Reshaping a minibinder against a Desulfobulbales HPt domain

The binder covered a mostly helical surface of an HPt domain-containing protein from Desulfobulbales. That surface combined greasy phenylalanine, leucine and methionine side chains with polar amides and several charged groups. The binder was a 68-residue minibinder with three helices, the third rich in aspartate. All structures and binding outcomes here were computed, and none was measured.

Target sequence: MSARQLSDRIRLFLCEQFQLTPDQVAEMMPNFIATLSVHMENLERSLAADDPLVIGKAGHTIKGALLNLGLTDYAELAYAIEKMGKGGDRSADYKALVANLRRLITPLIG

Starting binder: SAIEREIRALRKLTDVLARLVEENPSEKLKKLYAYYSRKFSKALAKAGGVDDDDDDDDDDDDFFFLFN

The two are predicted to dock like this:
Amino acid sequence: MSARQLSDRIRLFLCEQFQLTPDQVAEMMPNFIATLSVHMENLERSLAADDPLVIGKAGHTIKGALLNLGLTDYAELAYAIEKMGKGGDRSADYKALVANLRRLITPLIG
Amino acid sequence: SAIEREIRALRKLTDVLARLVEENPSEKLKKLYAYYSRKFSKALAKAGGVDDDDDDDDDDDDFFFLFN
Repeated sequence: MSARQLSDRIRLFLCEQFQLTPDQVAEMMPNFIATLSVHMENLERSLAADDPLVIGKAGHTIKGALLNLGLTDYAELAYAIEKMGKGGDRSADYKALVANLRRLITPLIG
Repeated sequence: SAIEREIRALRKLTDVLARLVEENPSEKLKKLYAYYSRKFSKALAKAGGVDDDDDDDDDDDDFFFLFN
């Protein structure tokens, strides 16, 4: 999905969900993108802990941010990381899962 | 540092949300503001050396926000 398509999804969701004008959403958008970028970086950094619980907690945080933007399909990917991590699953390929999520949201966050 | 970037991003986001709540005080927007205000407070505590484990207990807030 292109950067424009993702941004349009988020803008429509925010306007409808929070009854905001397009100008108000445009004001918020850079700060949402910056926060999502930080959460993605934190999730990637969690891989160094070699601890599924740490990874799962980071997955929970980015899941919440994705849900707040109406990106429910992407939030399902973060939820899978959260569930496996909090469940202590040491057989999951967390590096691949996290890399996939990064790839999908890169058009939005850079 | 990573925590300093997180604090700066959350500060900016909560500042904008606080102003928008004053302009349009809907319940859903107030909940969005509360969500990120809580994340900002936890980031500040983490930077001060307090590791708070109740981040995992925010699932109810996610449900209230998105499904209400």

Binder helix 1 ran along the target from Q24 to R45, helix 2 lay near target F18 and N68, and helix 3 reached target K57, H60 and K86. Each design made its changes to the parent sequence, meaning the best binder up to that point. Changes always refer to binder residues.

D56W/F65M/L66Y, computed against the starting binder, came out about flat for binding. In helix 3, D56 gave up its salt bridge to target K86, F65 its contact with target F18 and N68, and L66 a faint touch on target Q17 and L67. None of the replacements found a steady partner, so the contacts did not explain the even result. The parent sequence stayed.

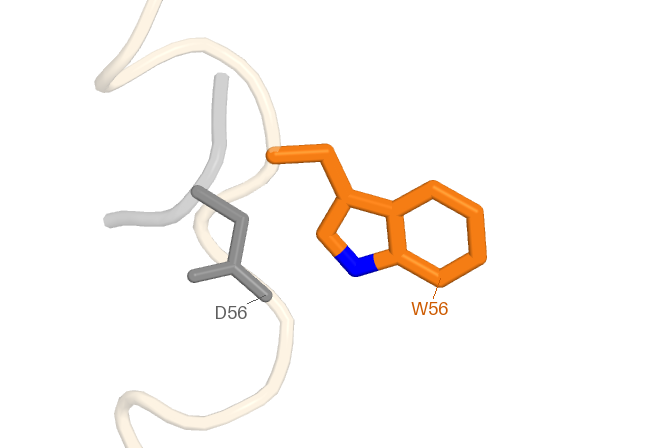
D56W, with the old binder laid onto the new pose and no target residue close enough to draw; close-ups show old side chains in gray, new ones in orange and target residues in blue. These views use one predicted model apiece and draw its polar contacts as dashes; some don't hold up in repeat predictions, and the text doesn't count them.

E6Y/L13W/D55Y showed a predicted loss in affinity and was dropped. Y6 still lay against target V38 and reached H39, but lacked the hydrogen bond from E6 to target N42. W13 added target M28 to the leucine's partners N31, F32 and T35, and Y55 met target K57. Meanwhile binder A9 and L29 lost their contacts, which suggested that the larger rings had shifted the fit.

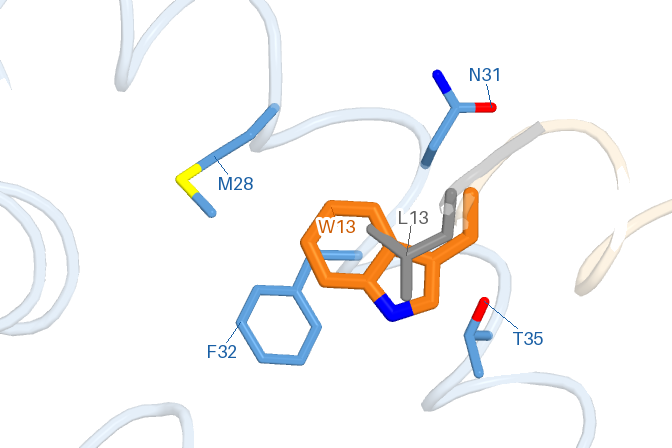
L13W with target M28, N31, F32 and T35.

After L29F/D59L, the modelled interface was plausibly more stable, and this became the parent sequence. In helix 2, L29 had rested on target L20, whereas F29 spanned target F18, L20 and M28. Position 59 lost its hydrogen bond to target H60. Better filling of a greasy patch by the phenyl ring was the likeliest explanation, though neither change was tried alone.

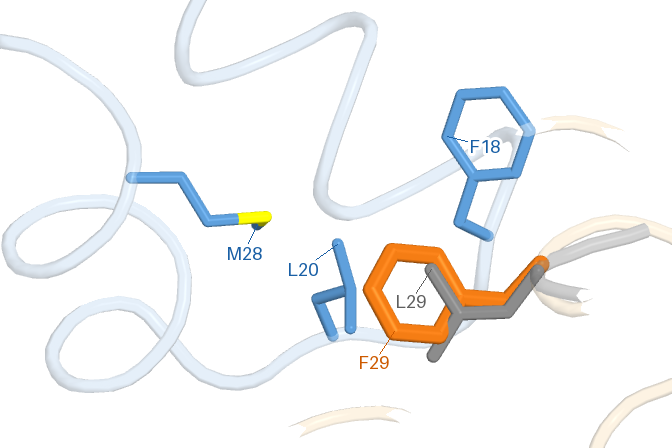
L29F with target F18, L20 and M28.

Introducing L20I/N24V/F64N raised the predicted affinity, and all three changes were carried forward. I20 kept the leucine's contacts with target Q24, E27 and M28. In the loop after helix 1, V24 gave up a hydrogen bond to the backbone of target Q19 but stayed against target L20, a suitably nonpolar partner, while binder S26 settled against target F18 and Q19. N64 kept contact with target L67, left T72 and gained a hydrogen bond to N68. Either the loop fit or the new amide pairing could have helped.

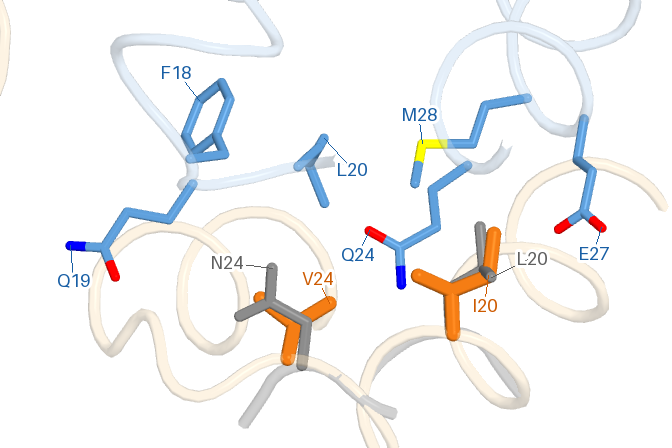
L20I and N24V with target F18, Q19, L20, Q24, E27 and M28.

The V16W/F29Y/Y35N variant was predicted to engage the target far less strongly than the parent sequence and was discarded. It could not be placed reliably, leaving only the old contacts to reason from. V16 had sat against target E27 and M28, where tryptophan may have been too big, and Y29 would have brought a hydroxyl to the greasy patch. Y35 had only grazed target G64, A65 and N68.

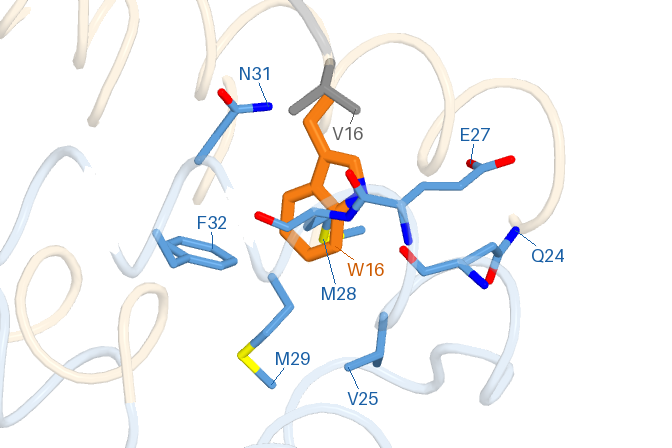
V16W laid onto the earlier design's pose, with target Q24, V25, E27, M28, M29, N31 and F32.

The computed effect of S26V/L32Y/N64V was strongly unfavorable, with no dependable binding arrangement, so the parent sequence stood. S26 had hydrogen-bonded to the backbone of target F18, and N64 to target N68, and a valine side chain could do neither. L32 had nestled against those same target residues, where tyrosine would have needed more room. Any of these could have contributed.

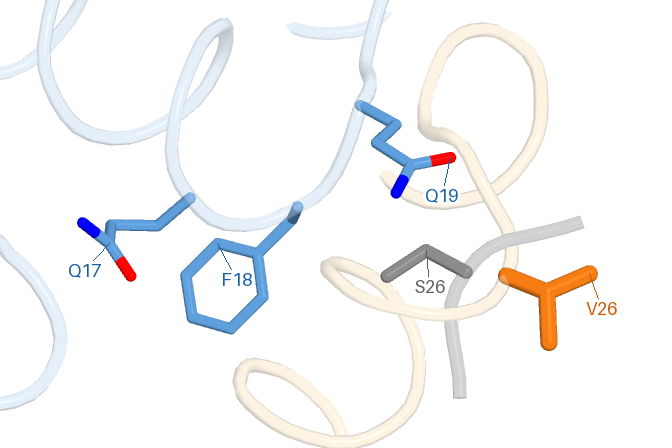
S26V laid onto the earlier design's pose, with target Q17, F18 and Q19.

A9Y/K12N/K28M was computed to be negative for binding and was not kept. Y9 lay against target A34 and V38, which alanine had only brushed. N12 remained at the fringe of target N31, and M28 on the binder touched target F18 as the lysine had. The contacts offered no clear reason for the decline.

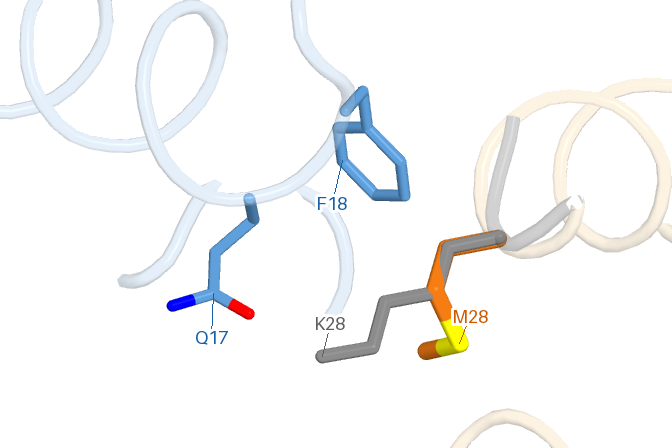
K28M with target Q17 and F18.

R5Y/K12I/D57E gave a large predicted loss in affinity, had no trustworthy placement and was set aside. Tyrosine could not replace the salt bridge from R5 to target E41. D57 had hydrogen-bonded to target H60 and paired with K86, and glutamate's extra length may have spoiled that geometry or approached the like-charged target E82. K12 had contributed little direct contact.

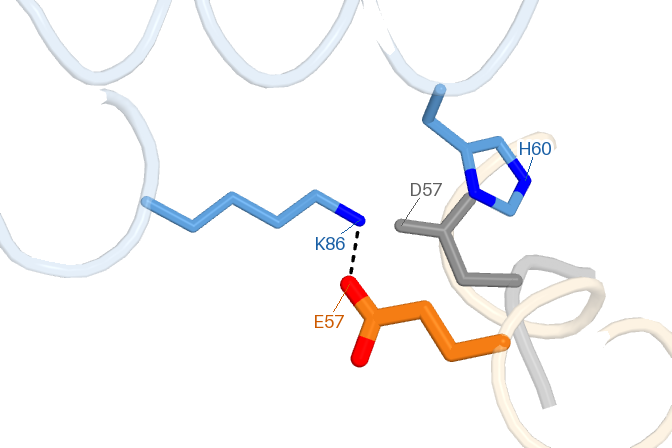
D57E with target H60 and K86.

With A9V/L13Y/L17F, the modelled interface was plausibly far less stable, and the design was dropped without a convincing complex. All three changes enlarged helix 1 side chains facing the target: A9 near target A34, T35 and V38, L13 against N31, F32 and T35, and L17 against M28. The combined bulk may have held the helices apart.

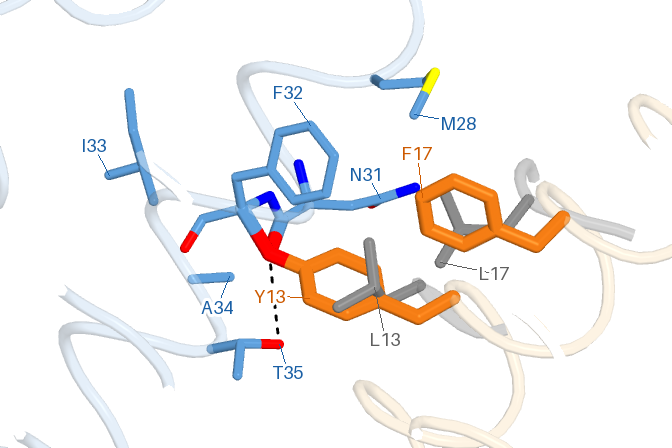
L13Y and L17F with target M28, N31, F32, I33, A34 and T35.

Introducing E6Q/A9N/E23M sharply lowered the predicted affinity and left the binder's position unresolved, so it went no further. E6 had hydrogen-bonded to target N42, and E23 to target Q24. Glutamine could in principle have kept its bond, but methionine was a poor substitute, and N9 added a polar group near the nonpolar target A34 and V38. The cause remained uncertain.

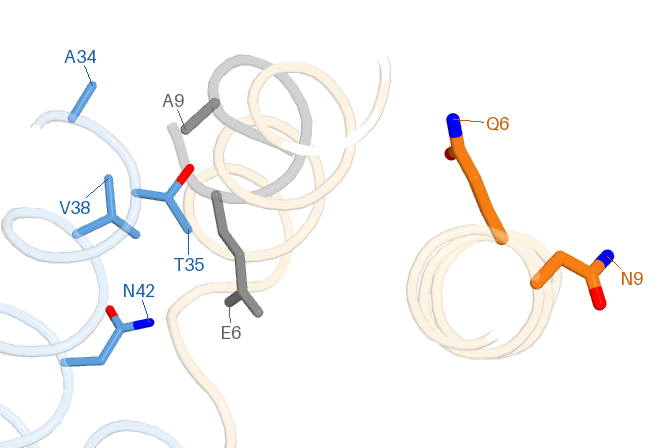
E6Q and A9N laid onto the earlier design's pose, with target A34, T35, V38 and N42.

The R5H/L13Y/E23S variant was expected to bind much less strongly than the parent sequence and was also discarded. No credible complex emerged. A mostly neutral histidine was unlikely to keep the salt bridge with target E41, and serine was probably too short to reach target Q24. Y13 again put a ring over target F32, though always in company with other changes.

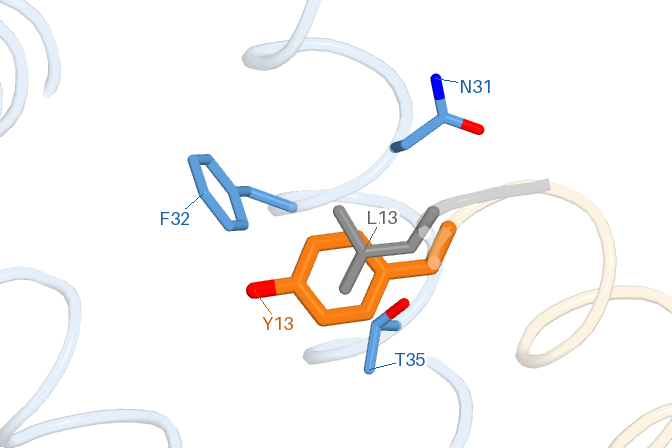
L13Y with target N31, F32 and T35.

The predicted effect of K28R/F29Y/Y35G was heavily unfavorable, with no settled position on the target, and the parent sequence remained. R28 preserved the charge beside target F18, but glycine at 35 could have loosened helix 2. Tyrosine at 29 again fitted the idea that the greasy patch disliked a hydroxyl, although both designs carrying it had also replaced binder Y35.

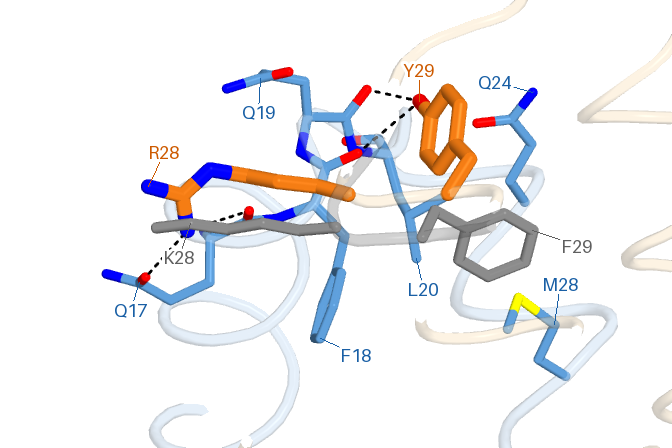
F29Y and K28R with target Q17, F18, Q19, L20, Q24 and M28.

E6D/L32I/Y36F was computed to be strongly negative for binding, yielded no reliable structure of the complex and was dropped. The changes looked conservative, but each altered a working contact. Aspartate shortened the reach toward target N42, isoleucine moved a branch beside target F18 and N68, and phenylalanine removed the hydroxyl available to bond with N68. Small geometric losses may have added up.

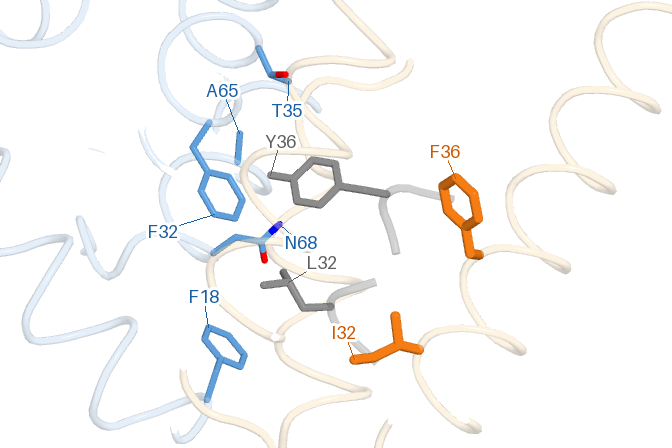
Y36F and L32I laid onto the earlier design's pose, with target F18, F32, T35, A65 and N68.

V24I/Y36W brought a predicted loss in affinity and was not adopted. W36 kept the contact with target F32 and the hydrogen bond to N68, and also reached target T35 and A65. However, I24 only skimmed target L20 and its neighbors, binder S26 no longer sat snugly against target F18, and binder D57 eased away from target H60. A poorer fit in those places may have outweighed the indole's broader coverage.

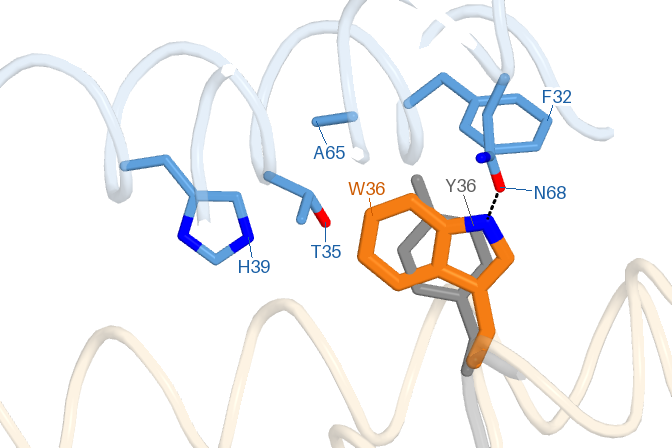
Y36W with target F32, T35, H39, A65 and N68.

After Y36R/D61E, the computed interface was plausibly much less stable, and the parent sequence was retained. The binder could not be located with any certainty. Arginine would have put a charge where Y36 had lain against the hydrophobic target F32. E61 lengthened a side chain that had paired with target K63 near the like-charged E82, which may also have been costly.

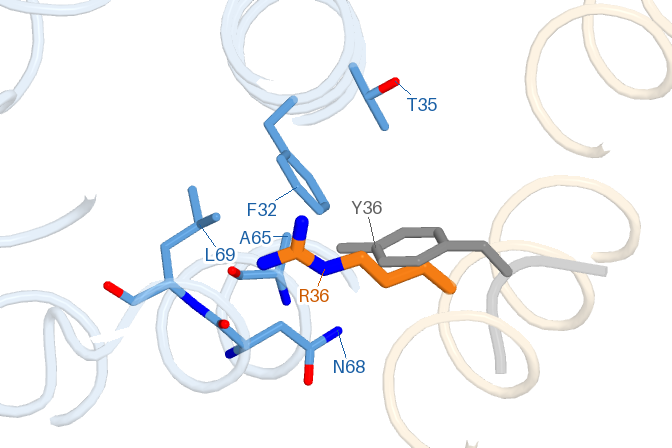
Y36R laid onto the earlier design's pose, with target F32, T35, A65, N68 and L69.

Introducing V24L/N64T lowered the predicted affinity, so neither change was kept. L24 no longer held target L20, and T64 lost both the contact with target L67 and the hydrogen bond to N68. Binder S26 again lost its close fit against target F18, as it had with isoleucine at 24, suggesting that the loop sat best with the smaller valine.

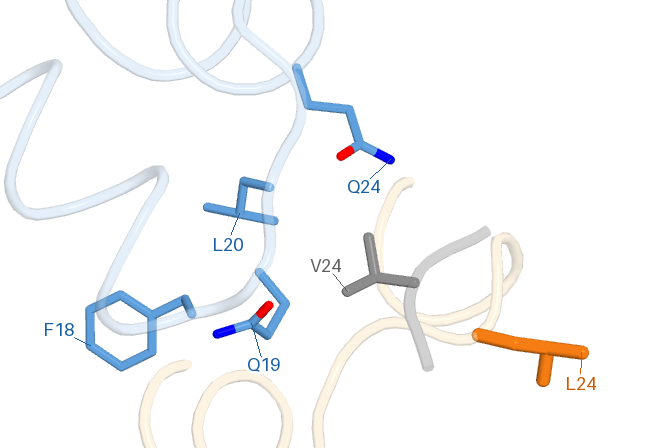
V24L with target F18, Q19, L20 and Q24.

The A2P/R5K/F67I variant was predicted to engage the target more strongly and became the parent sequence. P2 stayed against target R45, at the start of helix 1 where proline is easily accommodated. K5 kept the salt bridge to target E41, added contact with V38 and was no longer close to the like-charged R45. I67 left target F13 and N68 but stayed on F18, and met Q17 with both close contact and a backbone hydrogen bond. Less repulsion and a reseated binder tail were both plausible contributors.

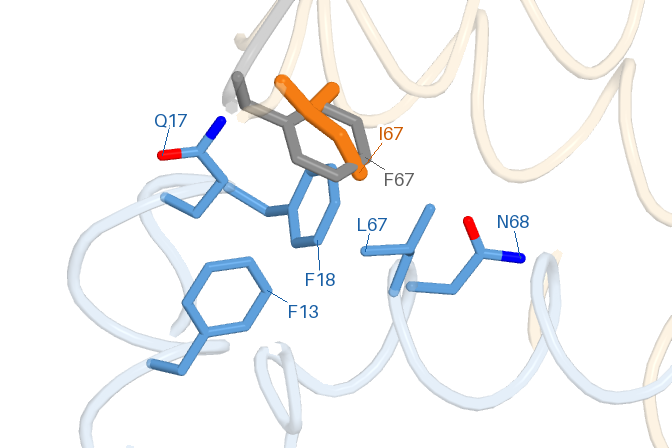
F67I with target F13, Q17, F18, L67 and N68.

The modelled effect of K12P/T14V/D52V was unfavorable, and the changes were dropped. P12 moved against target N31, while positions 14 and 52 had no lasting target contact before or after. Elsewhere, binder K5 left target V38, E6 lost its hydrogen bond to target N42, and D57 loosened against target H60. A proline in the middle of helix 1 could have bent it enough to displace its first turns.

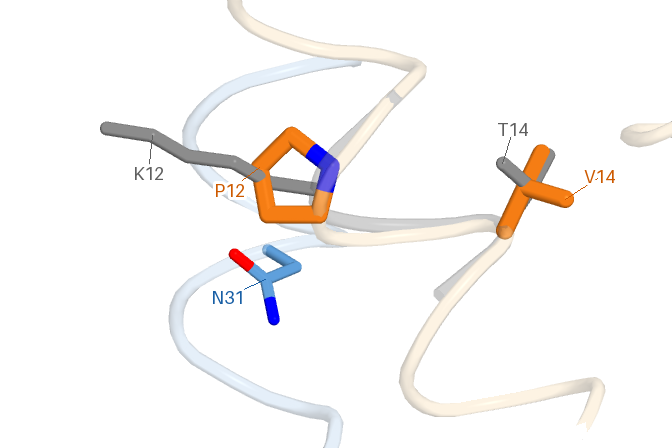
K12P and T14V with target N31.

The best design overall carried A2P/R5K/L20I/N24V/L29F/D59L/F64N/F67I. It was predicted to bind far better than the starting binder, with a confidently modelled interface.

Final binder: SPIEKEIRALRKLTDVLARIVEEVPSEKFKKLYAYYSRKFSKALAKAGGVDDDDDDDDLDDDFNFLIN

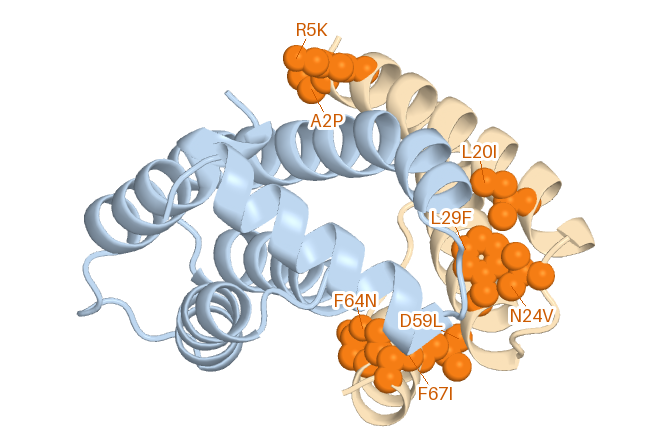
The whole final complex, with the target in pale blue, the binder in pale orange and side chains that differ from the start as orange spheres.

The predictions favored closely fitted nonpolar side chains over target F18, L20, M28 and F32: phenylalanine at binder position 29, leucine at 13, 17 and 32, valine at 16 and 24, and isoleucine at 20 and 67. Around target N68, they favored hydrogen-bonding partners, tyrosine at binder 36 and asparagine at 64, with serine at 26 bonding to the backbone of target F18.

Polar contacts framed that core in the favored model. Binder K5 paired with target E41, E6 with target N42, R19 with target E27 and E23 with target Q24. Binder aspartates 54, 57, 60 and 61 faced the target's K57, H60, K63 and K86.

The predictions argued against larger side chains along the contact face of helix 1, anything bigger than valine at binder 24, tyrosine at 29, proline in mid-helix, and replacements for Y36 or N64. Because changes always came in groups, these preferences remained inferences, but added contact alone did not reliably improve predicted binding.